A methionine on a helix of the phosphocarrier protein HPr, from Burkholderiaceae, offers a binder a long, flexible, nonpolar side chain. Around it lie several alanines and a valine, bordered by charged residues. The binder here is a nanobody, with residues numbered sequentially along each chain rather than by an antibody scheme. All structures and binding effects that follow are inferred by computation, not observed.

The target sequence is: MAQALIEIGPKWGRYDTARAGEALAGAAGRFQSDIVVVANGRHANAKDAMSVVALRAKCGTRMQILSSGPDEDDALDSLASLLTQR

The starting nanobody is: QVQLQESGGGLVQAGGSLRLSCAASERLSTLSSVGWFRQAPGREREFLAQILISSGRTYYAESVKDRTTISRDNAKNTVYLEMNNLNADDTGIYFCAAQQYDLDDGGKPRLYWGQGTQVTVSS

At the outset, the nanobody's Phe37, Gln50 and Leu111 rest against that methionine, the target's Met50. Gln99 hydrogen-bonds to the target backbone at Ala49 and Met50, Gln50 hydrogen-bonds to the target's Asp48 and Ser51, and Phe47 covers its Ala54. Every swap is made in the nanobody, and each mutant is compared with the reference, the best design up to that point.

The L111V swap, in CDR3, is predicted to weaken binding sharply. Leucine lies against the target's Ala18, Ala49 and Met50, while its backbone hydrogen-bonds to Glu22. Valine is shorter and branches next to the backbone, so it probably cannot fill the same space. The mutant has no reliable placement on HPr.

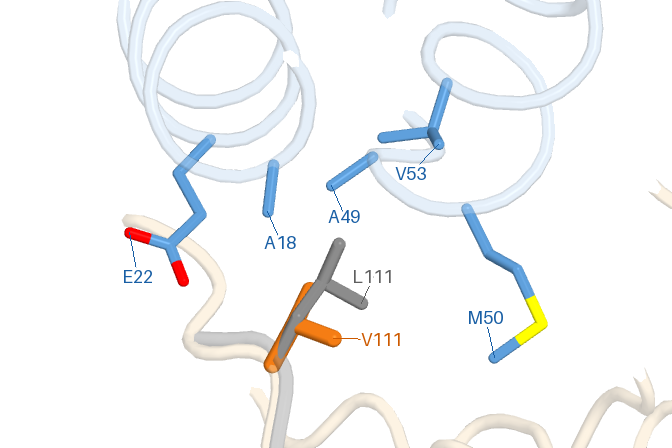
L111V overlaid on the reference pose, with the old side chain gray, the new one orange, and target Ala18, Glu22, Ala49, Met50 and Val53 blue. Here and below, any dashes link polar atoms that lie close in one sampled model; the text goes by what most predictions agree on, which may be fewer bonds.

With R110L, next door, the modelled interaction gets much weaker. Arg110 forms a salt bridge with the target's Glu22, which uncharged leucine cannot do. That loss may explain why no dependable pose emerges.

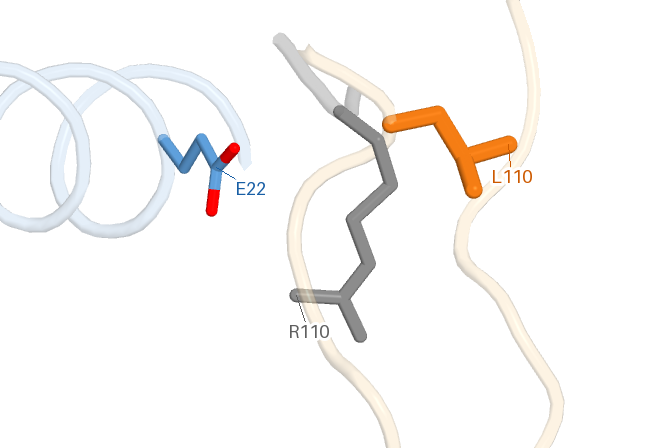
R110L overlaid on the reference pose, with target Glu22.

The L111A mutant is less likely to bind, by the model. Alanine's methyl group presumably falls short of the nonpolar patch that leucine covers, and the pose becomes uncertain. The contacts do not explain why the penalty is milder than with valine.

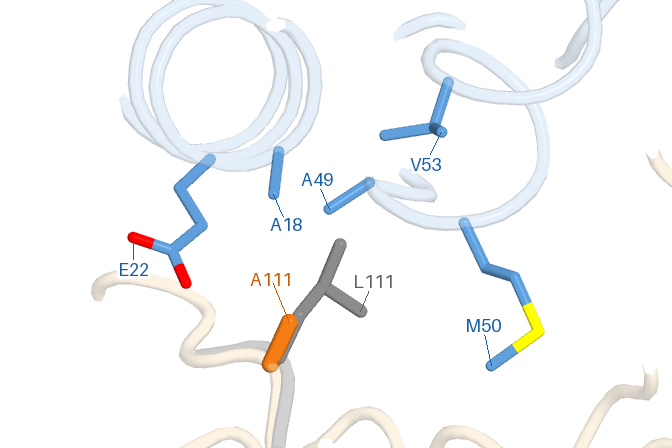
L111A overlaid on the reference pose, with target Ala18, Glu22, Ala49, Met50 and Val53.

In CDR2, L52Y makes the modelled interaction far weaker. Leu52 only grazes the target's Asp48, so it has little contact to lose. The larger, stiffer tyrosine may crowd this edge of the interface, though without a trustworthy pose that remains a guess.

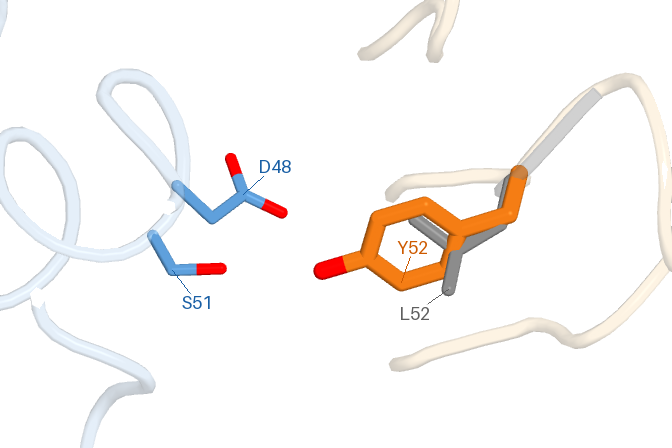
L52Y overlaid on the reference pose, with target Asp48 and Ser51.

R110E is predicted to weaken binding. It puts a negative charge where arginine pairs with the target's Glu22, and the complex is no longer placed with confidence. Leucine fares worse still, so the likely common cause is the missing salt bridge, more than repulsion.

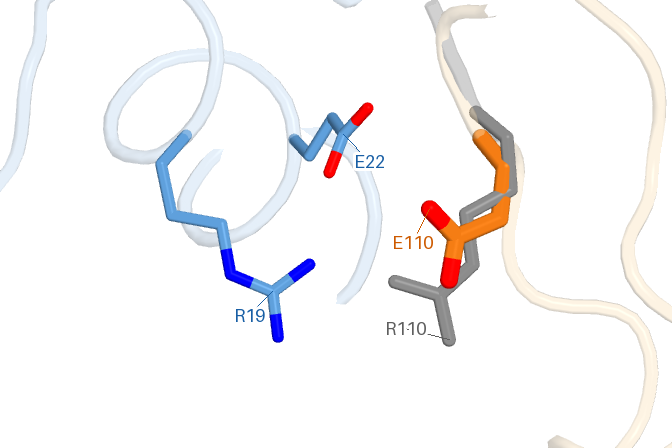
R110E, with target Arg19 and Glu22.

The CDR3 mutant G107H is more likely to bind, by the model. Neither glycine nor histidine holds a steady contact with HPr at this stage. Replacing glycine restricts a backbone and may help shape the loop, but the contacts offer no explanation. This mutant becomes the reference.

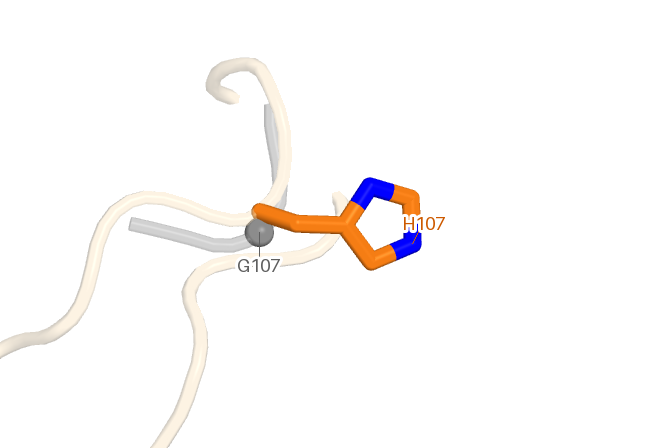
G107H, with no target residue near enough to draw.

Adding Q100R, also in CDR3, makes the modelled interaction stronger. Neither side chain engages the target consistently, but the nanobody's Pro109 regains a contact with the target's Ala49 that it had in the starting design. The benefit may therefore come through the loop's position. The reference now carries G107H and Q100R.

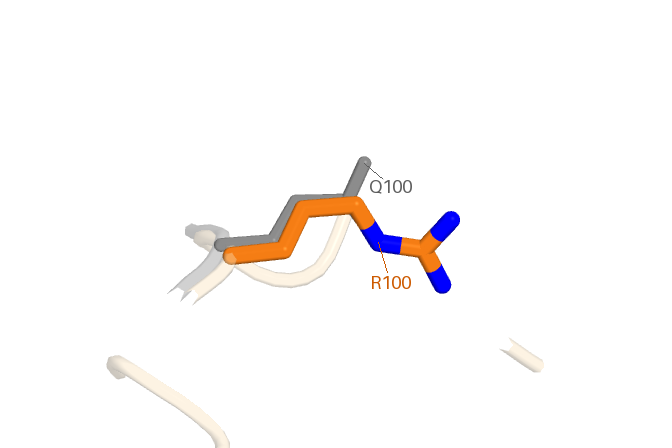
Q100R, with no target residue near enough to draw.

On this background, L52Y is predicted to weaken binding greatly. Once more, leucine's light touch on the target's Asp48 gives way to an unresolved pose. The repeat suggests that the position has little room for an aromatic ring.

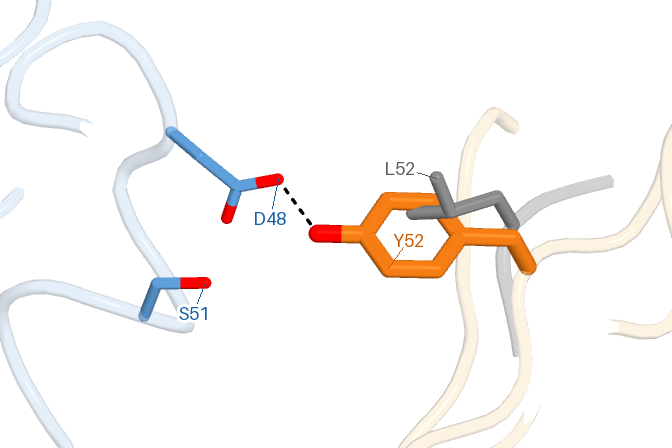
L52Y, with target Asp48 and Ser51.

S54R, in CDR2, leaves predicted binding about the same. Neither serine nor arginine makes lasting contact with HPr, so the added charge apparently finds no partner. The swap is not kept.

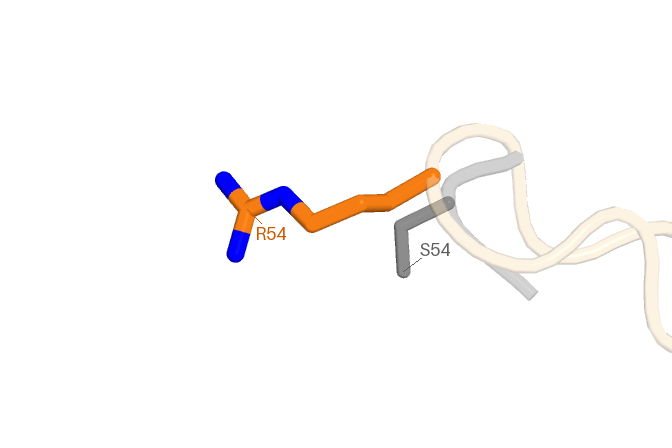
S54R, with no target residue near enough to draw.

The A97L mutant is much less likely to bind, by the model. Ala97, at the base of CDR3, just brushes the target's Met50. Leucine could reach farther, yet no convincing pose results, perhaps because the surrounding residues cannot accommodate its bulk.

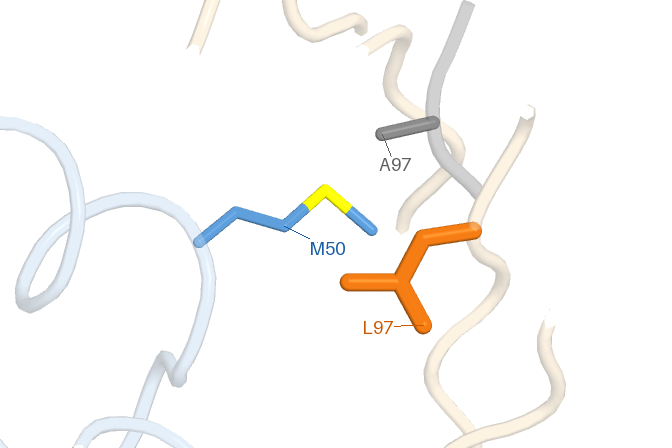
A97L, with target Met50.

With Y101V, in CDR3, the modelled interaction gets much weaker. Tyrosine's faint contact with the target's Lys47 disappears, and the nanobody's Leu111 loses its packing against the target's Ala18. This distant loss suggests that the ring supports the loop's shape.

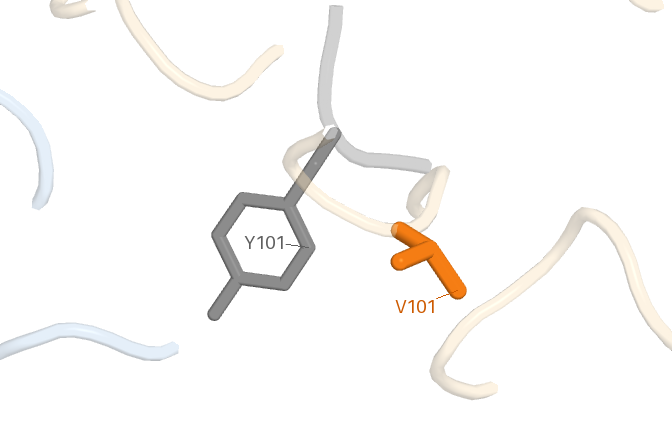
Y101V, with the reference nanobody overlaid on the mutant pose and no target residue near enough to draw.

Together, S54R, A97L and L103P are predicted to strengthen binding. Leu97 now packs against the target's Met50, while positions 54 and 103 remain without steady target contacts. The nanobody's Leu111 leaves Met50 and gains a backbone hydrogen bond to the target's Arg19, and its Trp113 comes away from the target's Ala18.

On the same reference, S54R alone is neutral and A97L alone is strongly unfavorable. Proline may reshape CDR3 so that Leu97 fits, but L103P is not tested alone, and the credit belongs to the combination. All three swaps join the reference.

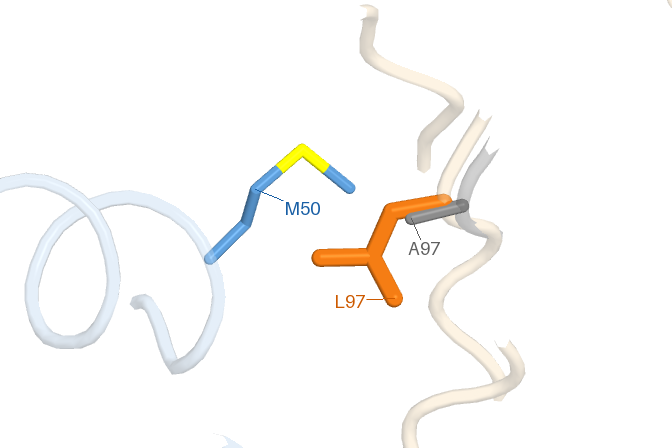
A97L in the triple mutant, with target Met50.

Q50N, in CDR2, is predicted to weaken binding severely. Asparagine keeps the amide but is one carbon shorter than glutamine. It still packs against the target's Met50, yet the salt bridge between the nanobody's Asp105 and the target's Arg30, present in the reference, is lost. A small central change may shift how the whole nanobody sits.

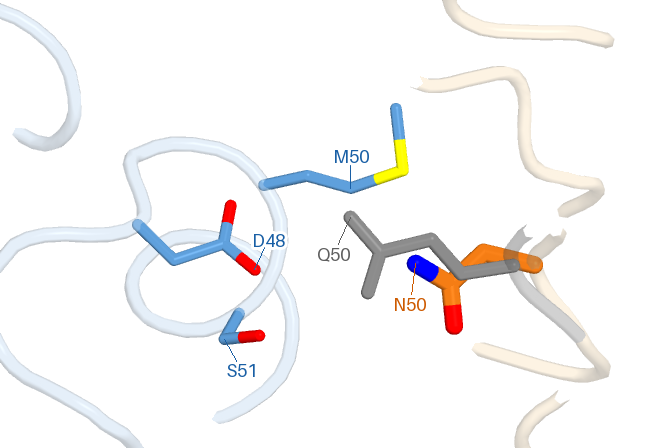
Q50N, with target Asp48, Met50 and Ser51.

The modelled interaction is essentially unchanged by S55T. This CDR2 position has no persistent target contact with either residue, so the extra methyl group seems to matter little. The reference keeps serine.

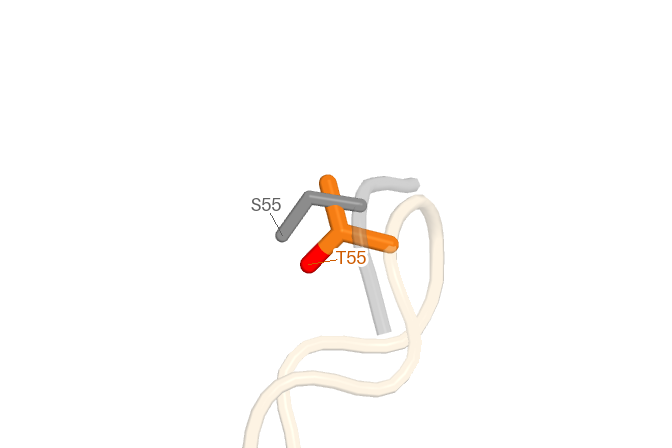
S55T, with no target residue near enough to draw.

L111M makes the nanobody far less likely to bind, by the model. Leu111 now packs against the target's Ala18, Glu22 and Ala49, with backbone hydrogen bonds to Arg19 and Glu22. Methionine is similarly nonpolar but unbranched and more flexible, and it yields no secure pose. Taken with valine and alanine, this suggests a need for leucine's particular shape.

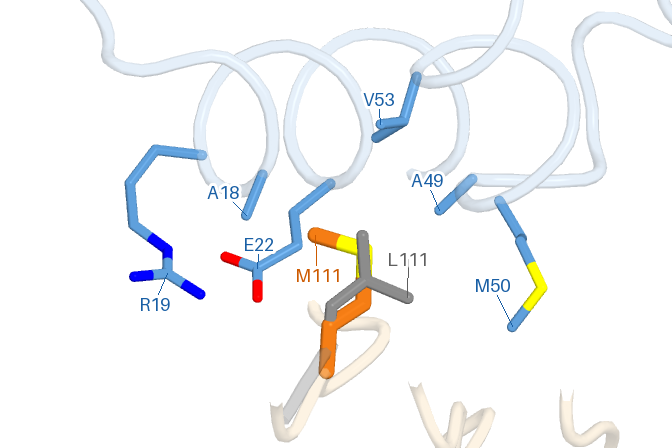
L111M overlaid on the reference pose, with target Ala18, Arg19, Glu22, Ala49, Met50 and Val53.

In CDR1, S33T is predicted to weaken binding. Serine only skims the target's Met50, whereas threonine packs against it. The new methyl group may crowd an already well-covered side chain; an added contact need not be a better fit.

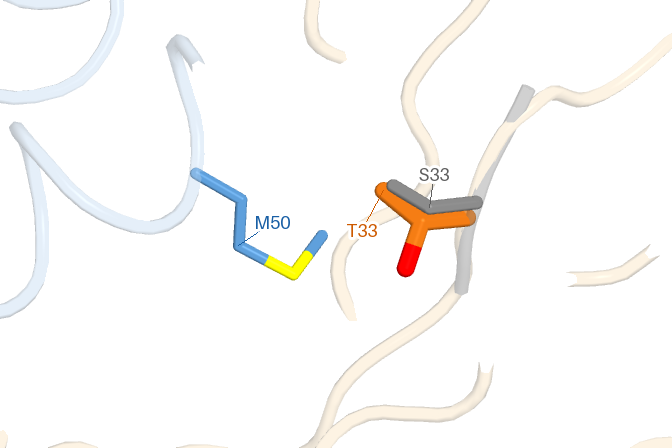
S33T, with target Met50.

The modelled interaction gets far weaker with Q50M. The nanobody's glutamine lies against the target's Met50, and a nonpolar replacement might seem suitable, but the pose becomes unreliable. Asparagine keeps the amide, methionine roughly keeps the length, and both fare poorly, so the position probably needs both features.

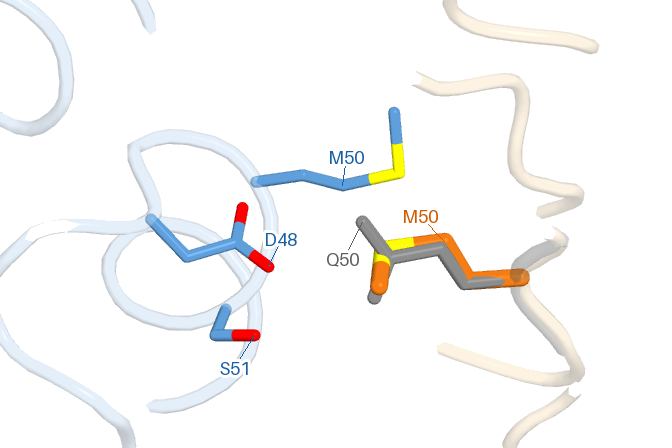
Q50M overlaid on the reference pose, with target Asp48, Met50 and Ser51.

The CDR1 mutant L31I is about as likely to bind as the reference, by the model. Neither isomer stays in contact with HPr, so moving the branch presumably leaves the interface alone. Leucine is retained.

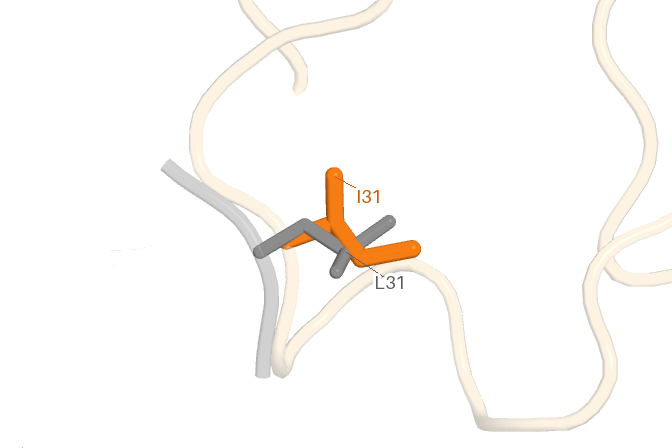
L31I, with no target residue near enough to draw.

The best design overall carries S54R, A97L, Q100R, L103P and G107H. It is predicted to bind much more strongly than the starting nanobody, although its modelled interface is only moderately certain.

Its sequence is: QVQLQESGGGLVQAGGSLRLSCAASERLSTLSSVGWFRQAPGREREFLAQILIRSGRTYYAESVKDRTTISRDNAKNTVYLEMNNLNADDTGIYFCLAQRYDPDDGHKPRLYWGQGTQVTVSS

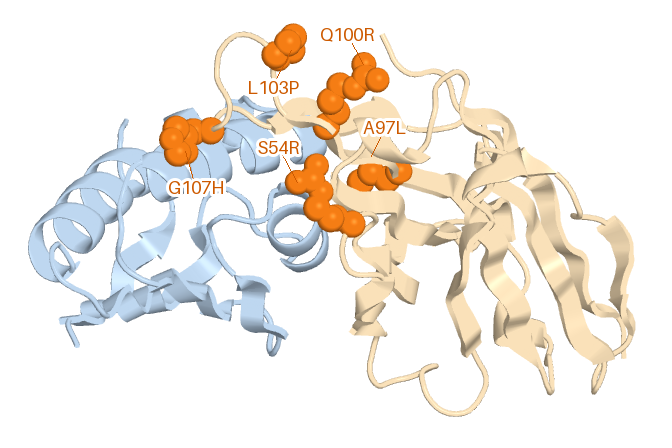
The final complex, with HPr pale blue, the nanobody pale orange, and side chains that differ from the start as orange spheres.

For this target, the predictions favor a closely fitted cover over Met50, supplied by the nanobody's Phe37, Gln50 and Leu97, with Gln99 hydrogen-bonding to the target backbone. The aromatic rings of Phe37 and Phe47 cover the adjoining nonpolar surface at Val53 and Ala54. In CDR3, Pro109 fits against the target's Ala25 and Ala49, and Leu111 combines nonpolar packing with backbone hydrogen bonds.

At the rim, the final model pairs the nanobody's Glu44 and Asp105 with the target's Lys58 and Arg30, while His107 now packs against the target's Gly29 and hydrogen-bonds to its backbone. Arginine is preferred at nanobody position 110 in the starting design, although its salt bridge is absent from the final interface.

The predictions favor keeping leucine at nanobody position 111, glutamine at 50, tyrosine at 101 and arginine at 100. They argue against extra bulk at 33 or 52, and support leucine at 97 only alongside its companion swaps, while conservative changes at 31 and 55 make little difference. Side chains around the target's methionine appear to need the right shape and a CDR3 that holds them in place, more than they need added size.